# Substitutions in a minibinder against an anti-sigma factor antagonist

Our target is an anti-sigma factor antagonist from Bacillales.

Target sequence: MNIQVEEIGGVTIIPLEGRLDGNNAGVAEGVFLGLFAEGKGTFVFDFSELQYISSAGLRVVLVAAKKLRASKGRMICANLAEQVYDVFEMSGFTSILEIAGTKEEALAKLQAGA

Starting minibinder: MNTLERAFLRFLARKTRSLADAARRGDFKRAEEEAEYIVRQSKLFEEIKEEFKDPYDQRFAEEMAQ

Predicted complex (target, then binder):
Amino acid sequence: MNIQVEEIGGVTIIPLEGRLDGNNAGVAEGVFLGLFAEGKGTFVFDFSELQYISSAGLRVVLVAAKKLRASKGRMICANLAEQVYDVFEMSGFTSILEIAGTKEEALAKLQAGA
Amino acid sequence: MNTLERAFLRFLARKTRSLADAARRGDFKRAEEEAEYIVRQSKLFEEIKEEFKDPYDQRFAEEMAQ
């Protein structure tokens, strides 16, 4: 998994692609934790190129949510494909995470609420 | 019934309705695809239950949902 992080208007964008599973969850978690340690507190997780997420991948998202809640930061998950959204739904994540239809919507919400 | 089980039941109810609707239209190929999808997602749900069996993770999810 190759993650090309973007910065737009104080928002850190982590694009995820292909599969987020036990083989690459550690890479994705490491990228988030590194940015969090640098002081980043406002994130968009961009799922536009992600086709599959496993329980290990869900763990990464949960770690991010826990860290950001504790630091009073914020995150939005954007561009979820139907099969990925279904995984979020059946894991209860749709009740605890902010989800936007598009990255642009997520950015607008984060920048408007600043 | 815990929060994960309730979330799965909501997912299952929705997809079962989608399957039944396809069958009512006579689109049995779509109905079969929906059934296979439900089976795959049910297997993944078992992995999700095992991954999040830690009481601290479950407690966090419940706190966030409130």
């Amino acid at each position: 998994m190759n993650i090309q992080v973007e910065e737009i208007g104080g928002v850190t964008i982590i694009p995820l692609e292909g599969r987020l599973d036990g083989n690459n969850a550690g890479v994705a978690e490491g990228v988030f934790l590194g940015l969090f340690a640098e002081g980043k507190g406002t994130f968009v997780f961009d799922f536009s190129e992600l086709q599959y997420i496993s329980s290990a991948g869900l763990r990464v998202v949960l770690v991010a949510a826990k860290k950001l809640r504790a630091s009073k930061g914020r995150m939005i998950c954007a561009n979820l494909a139907e099969q990925v959204y279904d995984v979020f739904e059946m894991s209860g994540f749709t009740s605890i995470l902010e989800i936007a239809g598009t990255k642009e919507e997520a950015l607008a919400k984060l920048q408007a609420g600043a | 019934m815990n929060t994960l089980e309730r979330a799965f039941l909501r997912f299952l109810a929705r997809k079962t309705r989608s399957l039944a609707d396809a069958a009512r239209r006579g689109d049995f190929k779509r109905a079969e695809e929906e059934a296979e999808y439900i089976v795959r997602q049910s297997k993944l749900f078992e992995e999700i239950k095992e991954e999040f069996k830690d009481p601290y993770d479950q407690r966090f999810a419940e706190e966030m949902a409130q």

Every structure here, and every verdict on whether binding rises, falls or holds, is computed rather than measured.

## Round 1: A65I

Once A65I is in the sequence, we expect affinity to be about the same. The binder's Ala65, on helix 3, rests against the target's Ser95, and isoleucine reaches Ile96 as well. That extra nonpolar contact brings no clear benefit, so we keep the starting design.

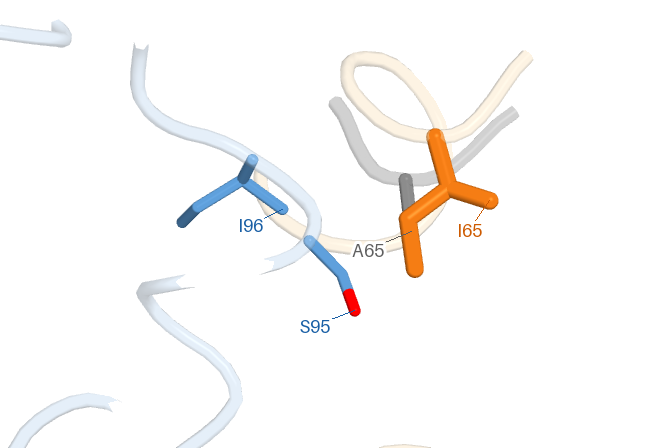
A65I beside target Ser95 and Ile96, with the old side chain in gray, the new one in orange and target residues in blue. In every panel, a dashed line is a polar contact in that particular model; the description keeps to bonds found in a majority of the models.

## Round 2: Y37M/F52W/F60N

For the binder carrying Y37M/F52W/F60N, predicted association is strongly disfavored relative to the starting design. Before the change, binder Tyr37 hydrogen-bonds to target Asp86. The binder's Phe52 lies against target Leu58, Arg59, Leu62 and Phe93, and its Phe60 against target Leu62, Ala65, Kl66 and Arg69. The variant cannot be placed reliably on the target. Disturbing these aromatic contacts is a plausible cause, but we cannot single out one substitution.

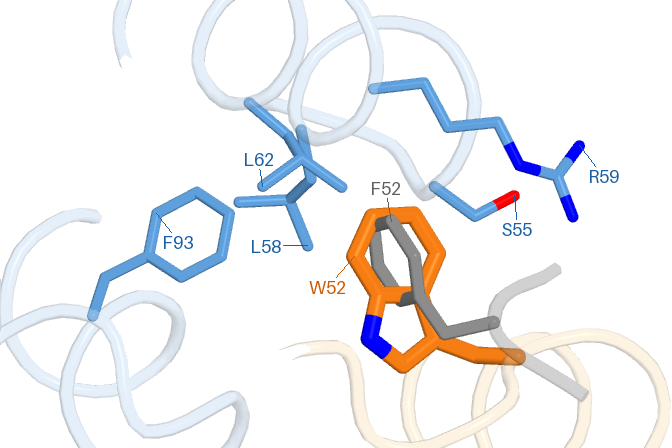
F52W among target Ser55, Leu58, Arg59, Leu62 and Phe93.

## Round 3: F11S/D57W/F60H

F11S/D57W/F60H makes predicted binding weaker. On helix 1, the binder gives up Phe11, which covers target Asp86 and Met90. On helix 3, it loses the charge of Asp57, which pairs with target Arg59 and Lys66, and its Phe60 becomes a more polar ring. Any of these could matter, and we have no dependable structure to show what the replacements do.

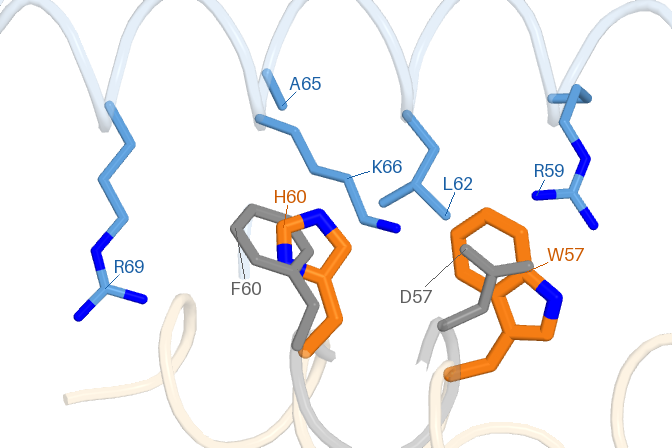
F60H and D57W, overlaid on the earlier design's pose, near target Arg59, Leu62, Lys66 and Arg69.

## Round 4: A65R

Under A65R, the computed affinity of this binder hardly moves. Where alanine simply touches target Ser95, arginine adds a hydrogen bond to it and extends to Ile96. Perhaps the cost of ordering a long, flexible side chain cancels the gain. Alanine stays.

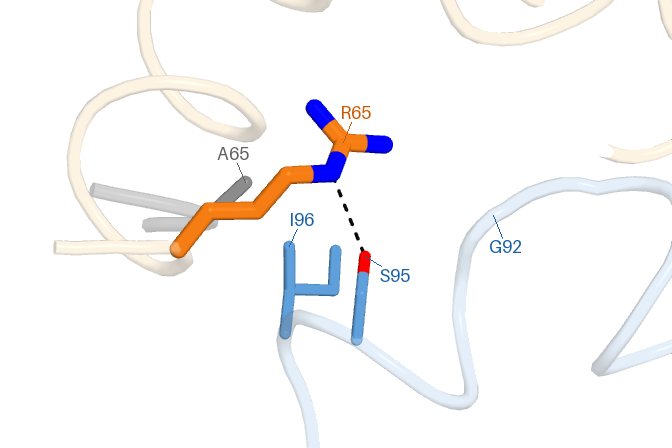
A65R beside target Gly92, Ser95 and Ile96.

## Round 5: R14K

With R14K in the sequence, affinity is predicted to be essentially unchanged. Arg14, on binder helix 1, forms salt bridges with target Asp86 and Glu89, whereas lysine holds only Glu89. Binder Ile48 also slips off target Met90. A positive charge near this acidic patch may be enough, but we carry arginine forward.

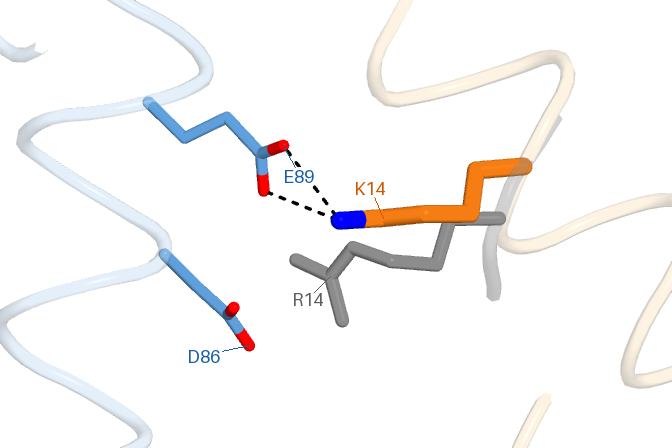
R14K with target Asp86 and Glu89.

## Round 6: F11T

For the binder carrying F11T, modelled association is disfavored relative to the best design so far. This time binder Phe11 changes alone, and the variant has no trustworthy placement. We can infer that a small, polar side chain cannot replace the broad ring lying over target Asp86 and Met90, which also fits the serine in round 3.

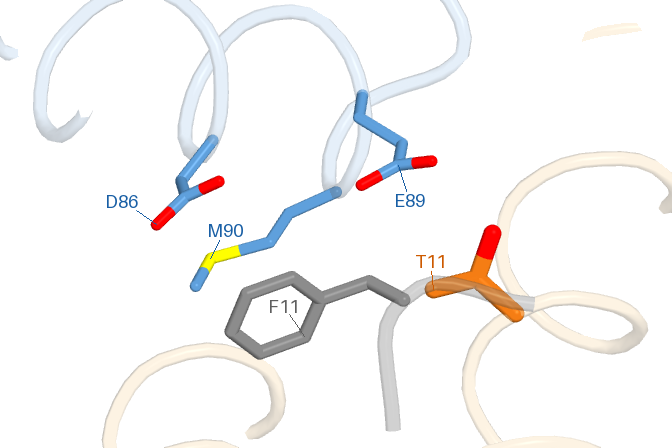
F11T near target Asp86, Glu89 and Met90.

## Round 7: M64D

M64D weakens computed binding. Met64, on binder helix 3, lies against target Arg69 and Ile96. Aspartate gains a salt bridge to Arg69 but lets go of Ile96. Elsewhere, binder Phe52 leaves target Phe93, and binder Asp57 loses its bridge to target Arg59. The new charge pair apparently cannot repay those losses.

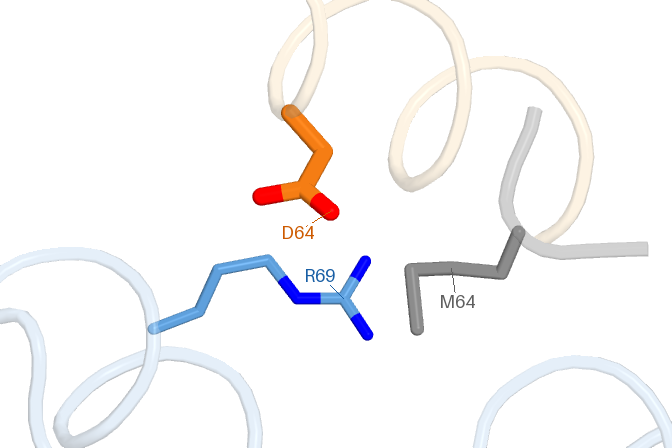
M64D beside target Arg69, with the old binder overlaid on the new pose.

## Round 8: M64E

Under M64E, predicted affinity moves downward. Glutamate offers the same charge with a longer reach, but the complex is too uncertain for us to read its contacts. Together, the two acids suggest that binder position 64 is better served by a nonpolar chain that can lie against target Ile96.

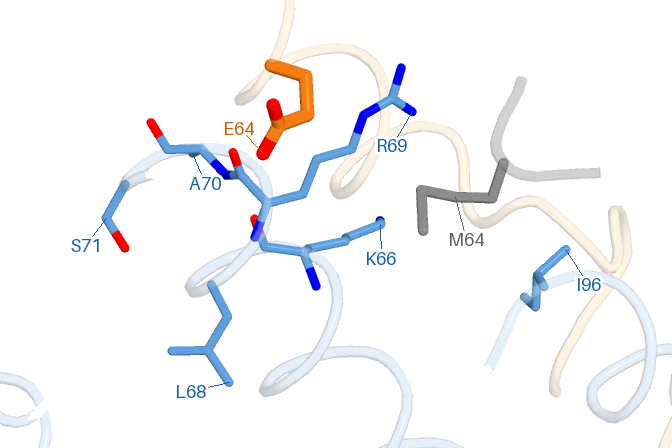
M64E, overlaid on the earlier design's pose, near target Lys66, Arg69 and Ile96.

## Round 9: Q41S

Once Q41S is in place, affinity is expected to stay level. On binder helix 2, serine touches target Met90 just as glutamine does. Binder Lys15 gains a salt bridge to target Asp86 and binder Arg14 settles against target Glu89, while binder Ala7 loses Met90. These shifts may balance out, and we keep glutamine.

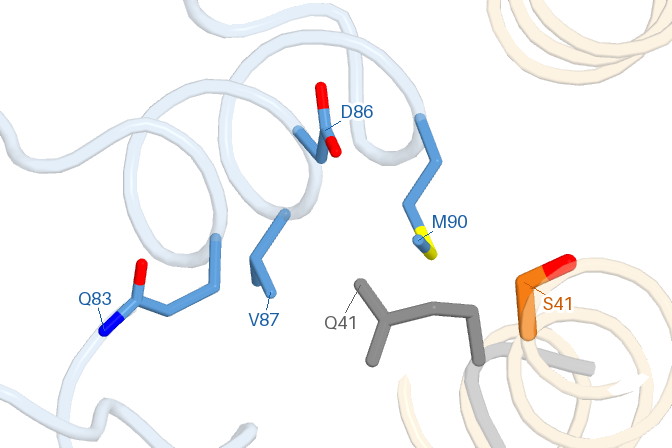
Q41S with target Gln83, Asp86, Val87 and Met90.

## Round 10: A65Q

For the binder carrying A65Q, predicted association is on par with the best design so far. Glutamine meets target Ser95 as alanine does, and its amide finds no new partner. We are still working from the starting sequence.

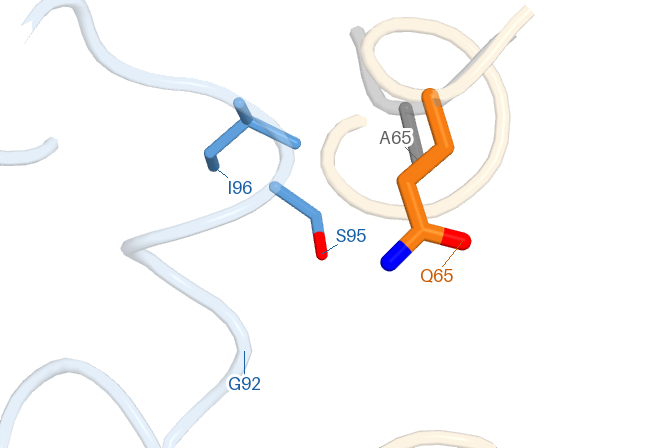
A65Q beside target Gly92, Ser95 and Ile96.

## Round 11: A61M

A61M makes predicted binding much stronger. Ala61, on binder helix 3, reaches only target Ile96. Methionine keeps that contact and extends to target Phe93, which binder Phe52 also touches. Its flexible, nonpolar chain probably fills hydrophobic space that a methyl group leaves open. This becomes the best design so far.

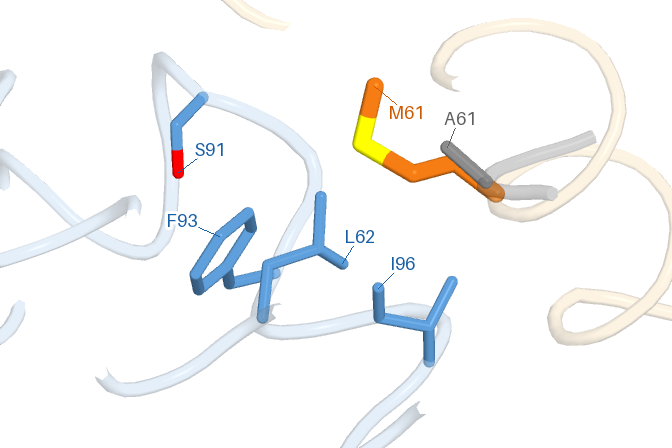
A61M among target Leu62, Ser91, Phe93 and Ile96.

## Round 12: F52M/F60Q/M61Y

Under F52M/F60Q/M61Y, modelled affinity drops sharply. Binder Met52 makes no lasting contact where phenylalanine covered a hydrophobic patch, and binder Gln60 holds only target Lys66, with a hydrogen bond. Binder Tyr61 keeps target Phe93 and Ile96, adds Gly92 and hydrogen-bonds to the Ser91 backbone. Meanwhile, binder Phe45 and Ile48 come away from target Met90. Lost nonpolar packing likely dominates, though we cannot judge the tyrosine separately. We stay with A61M alone.

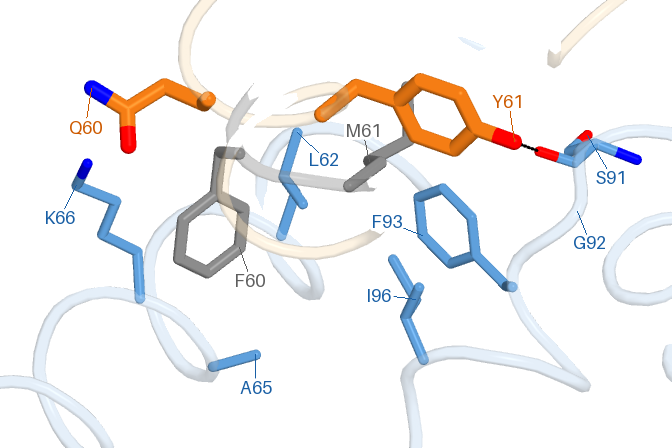
M61Y and F60Q with target Lys66, Ser91, Gly92, Phe93 and Ile96.

## Round 13: A7G

Once A7G is in the sequence, affinity is predicted to be much higher. Ala7, on binder helix 1, presses on target Met90, while glycine only grazes Glu89, Met90 and Gly92. So look at the neighbors. Binder Phe8 trades its packing on Met90 for a backbone-to-backbone hydrogen bond with it, and binder Thr3 meets target Gly92.

Removing the methyl may let the helix sit closer, outweighing the contacts lost between binder Leu4 and target Ser91 and between binder Lys15 and target Glu82. We carry A7G forward with A61M.

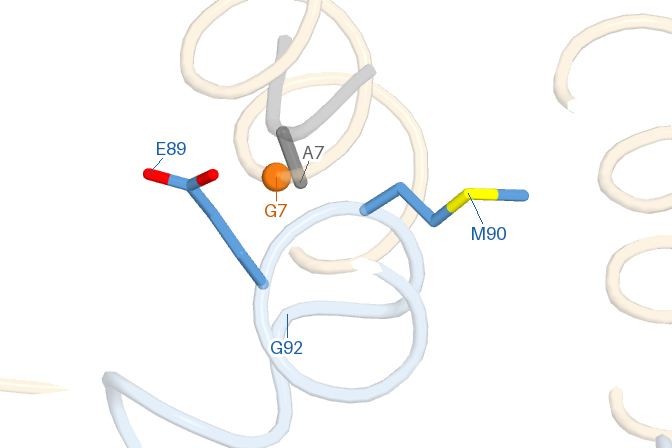
A7G near target Glu89, Met90 and Gly92.

## Round 14: A65T

For the binder carrying A65T, computed association roughly matches the best design so far. Binder Ala65 now only skims target Ser95 and Ile96, and threonine does likewise. Nonpolar, charged and polar replacements have all been neutral, suggesting a peripheral position, and we leave it alone.

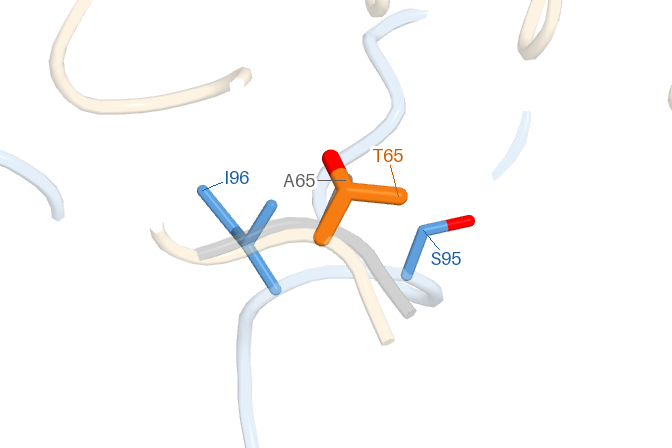
A65T beside target Ser95 and Ile96.

## Round 15: F8V

F8V makes no real difference to predicted binding. Valine preserves the hydrogen bond to target Met90, reasonably enough for a bond between backbones, and also nestles against that residue. Binder Leu44 and Ile48 lose Met90, while binder Lys15 and Gln41 gain polar links to target Glu82 and Gln83, respectively. The ring seems dispensable, though we retain it.

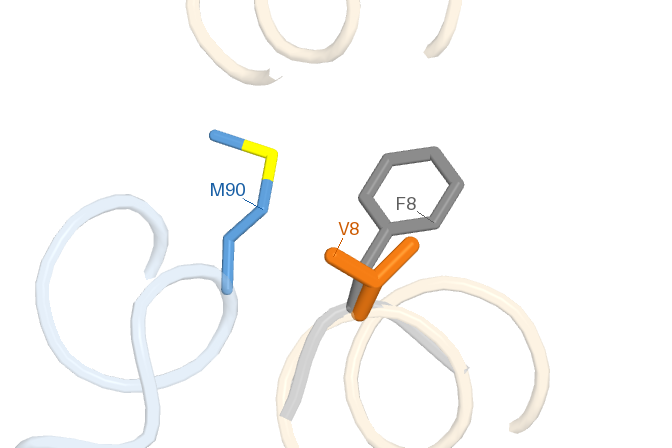
F8V next to target Met90.

## Round 16: E51D/F52Y/F60L

Under E51D/F52Y/F60L, expected affinity falls steeply. On binder helix 2, the shorter Asp51 hydrogen-bonds to target Ser55 but loses glutamate's salt bridge to Arg59. Binder Tyr52 bonds to the backbone of that arginine and gives up phenylalanine's hydrophobic contacts. Binder Leu60 keeps target Leu62 and Lys66 but misses Ala65 and Arg69, and binder Asp57 loses its bridge to Lys66. Each substitution looks conservative, yet together they seem to spoil the fit, and we keep none.

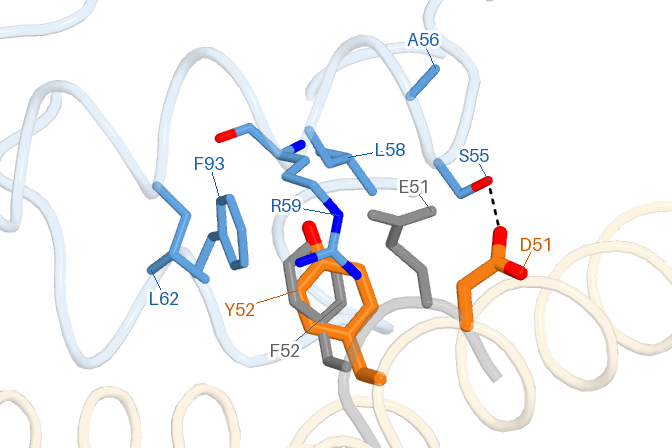
F52Y and E51D with target Ser55, Leu58, Arg59, Leu62 and Phe93.

## Round 17: Q41M

With Q41M in the sequence, modelled affinity stays about where it is. Methionine extends glutamine's contact with target Met90 to Asp86 and Val87. Binder Tyr37 gains target Gln83, while binder Ile48 loses Met90. Since serine was also neutral, position 41 appears tolerant of size, and glutamine remains.

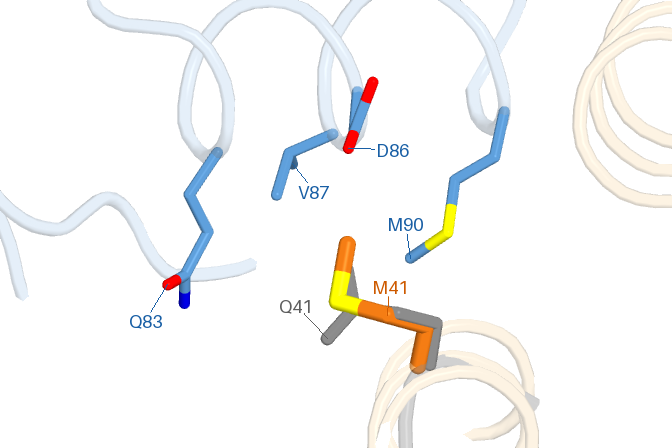
Q41M with target Gln83, Asp86, Val87 and Met90.

## Round 18: L4M/E34Y/E47V

For the binder carrying L4M/E34Y/E47V, predicted association is favored over the best design so far. On binder helix 1, Met4 rests on target Ser91, which leucine only brushed. On helix 2, position 34 has no persistent target contact before or after, and position 47 still just grazes target Ser55. Binder Lys15 gains salt bridges to target Glu82 and Asp86, while binder Ile48 loses target Met90. The helix 1 contacts may help, but no substitution is tested alone, so all three go forward together.

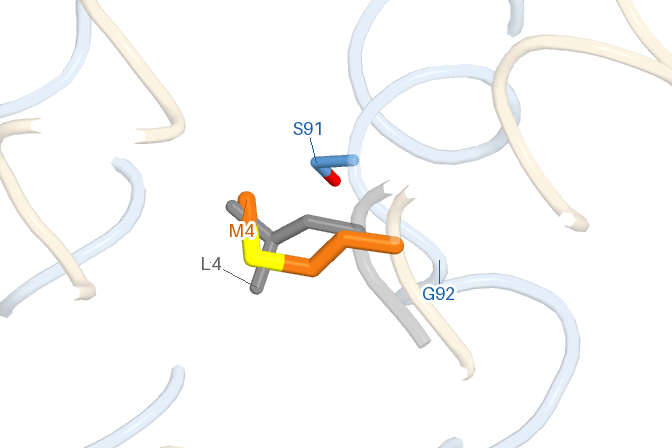
L4M beside target Ser91 and Gly92.

## Round 19: D57P

D57P makes computed binding much weaker. Binder Asp57 bridges target Arg59 and Lys66 and touches Leu62, whereas uncharged proline scarcely reaches Arg59. Proline also lacks a backbone amide hydrogen and may distort helix 3. Even the distant hydrogen bonds from binder Phe8 and Arg10 to target Met90 and Ser95 disappear, so both charge and shape may be involved. We keep aspartate.

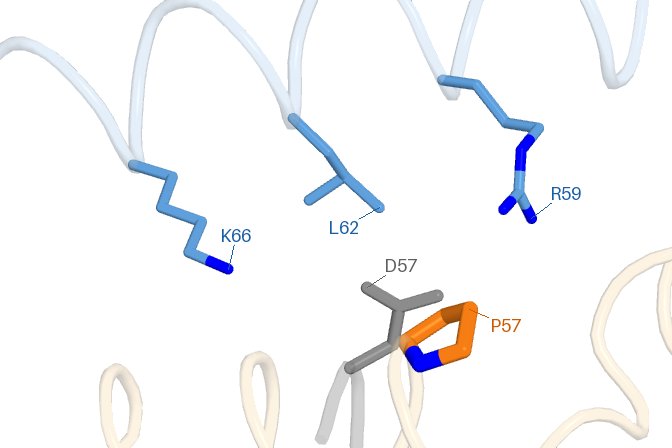
D57P near target Arg59, Leu62 and Lys66.

## The final design and what the predictions favor

The best design overall comes from round 18. It carries L4M/A7G/E34Y/E47V/A61M and is predicted to bind far better than the start, with a confidently modelled interface.

Final sequence: MNTMERGFLRFLARKTRSLADAARRGDFKRAEEYAEYIVRQSKLFEVIKEEFKDPYDQRFMEEMAQ

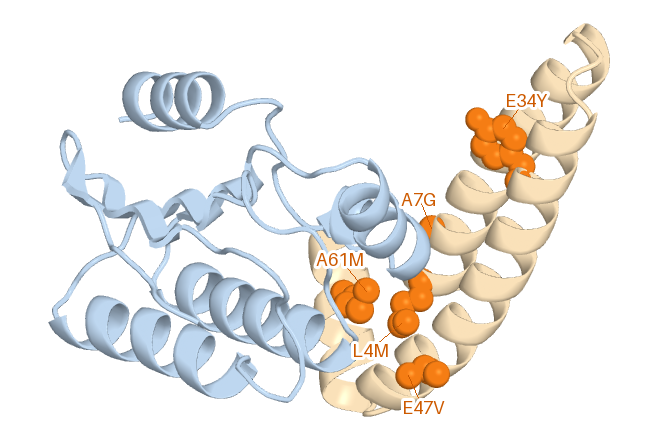
The final complex, with the target in pale blue, the binder in pale orange and side chains that differ from the start as orange spheres.

So what does this target want? First, the predictions favor nonpolar cover over its Leu58, Leu62, Phe93 and Ile96. The binder supplies that with Phe52, Phe60, Met61 and Met64. Single substitutions support the methionines, while the case for the phenylalanines rests on combined changes.

Second, they favor a close fit around target Met90. That means a large ring at binder position 11, glycine at 7 and a backbone hydrogen bond from 8, with binder Leu44 and Phe45 alongside.

Third, the favored design matches charges. Binder Glu51 and Asp57 face the basic patch of target Arg59 and Lys66, while binder Arg14 and Lys15 face the acidic Glu82, Asp86 and Glu89.

Binder positions 8, 41 and 65 tolerate the replacements tried, without clear gain. The predictions advise against a small polar residue at 11, an acid at 64, proline at 57, and giving up hydrophobic packing in exchange for a new hydrogen bond or salt bridge.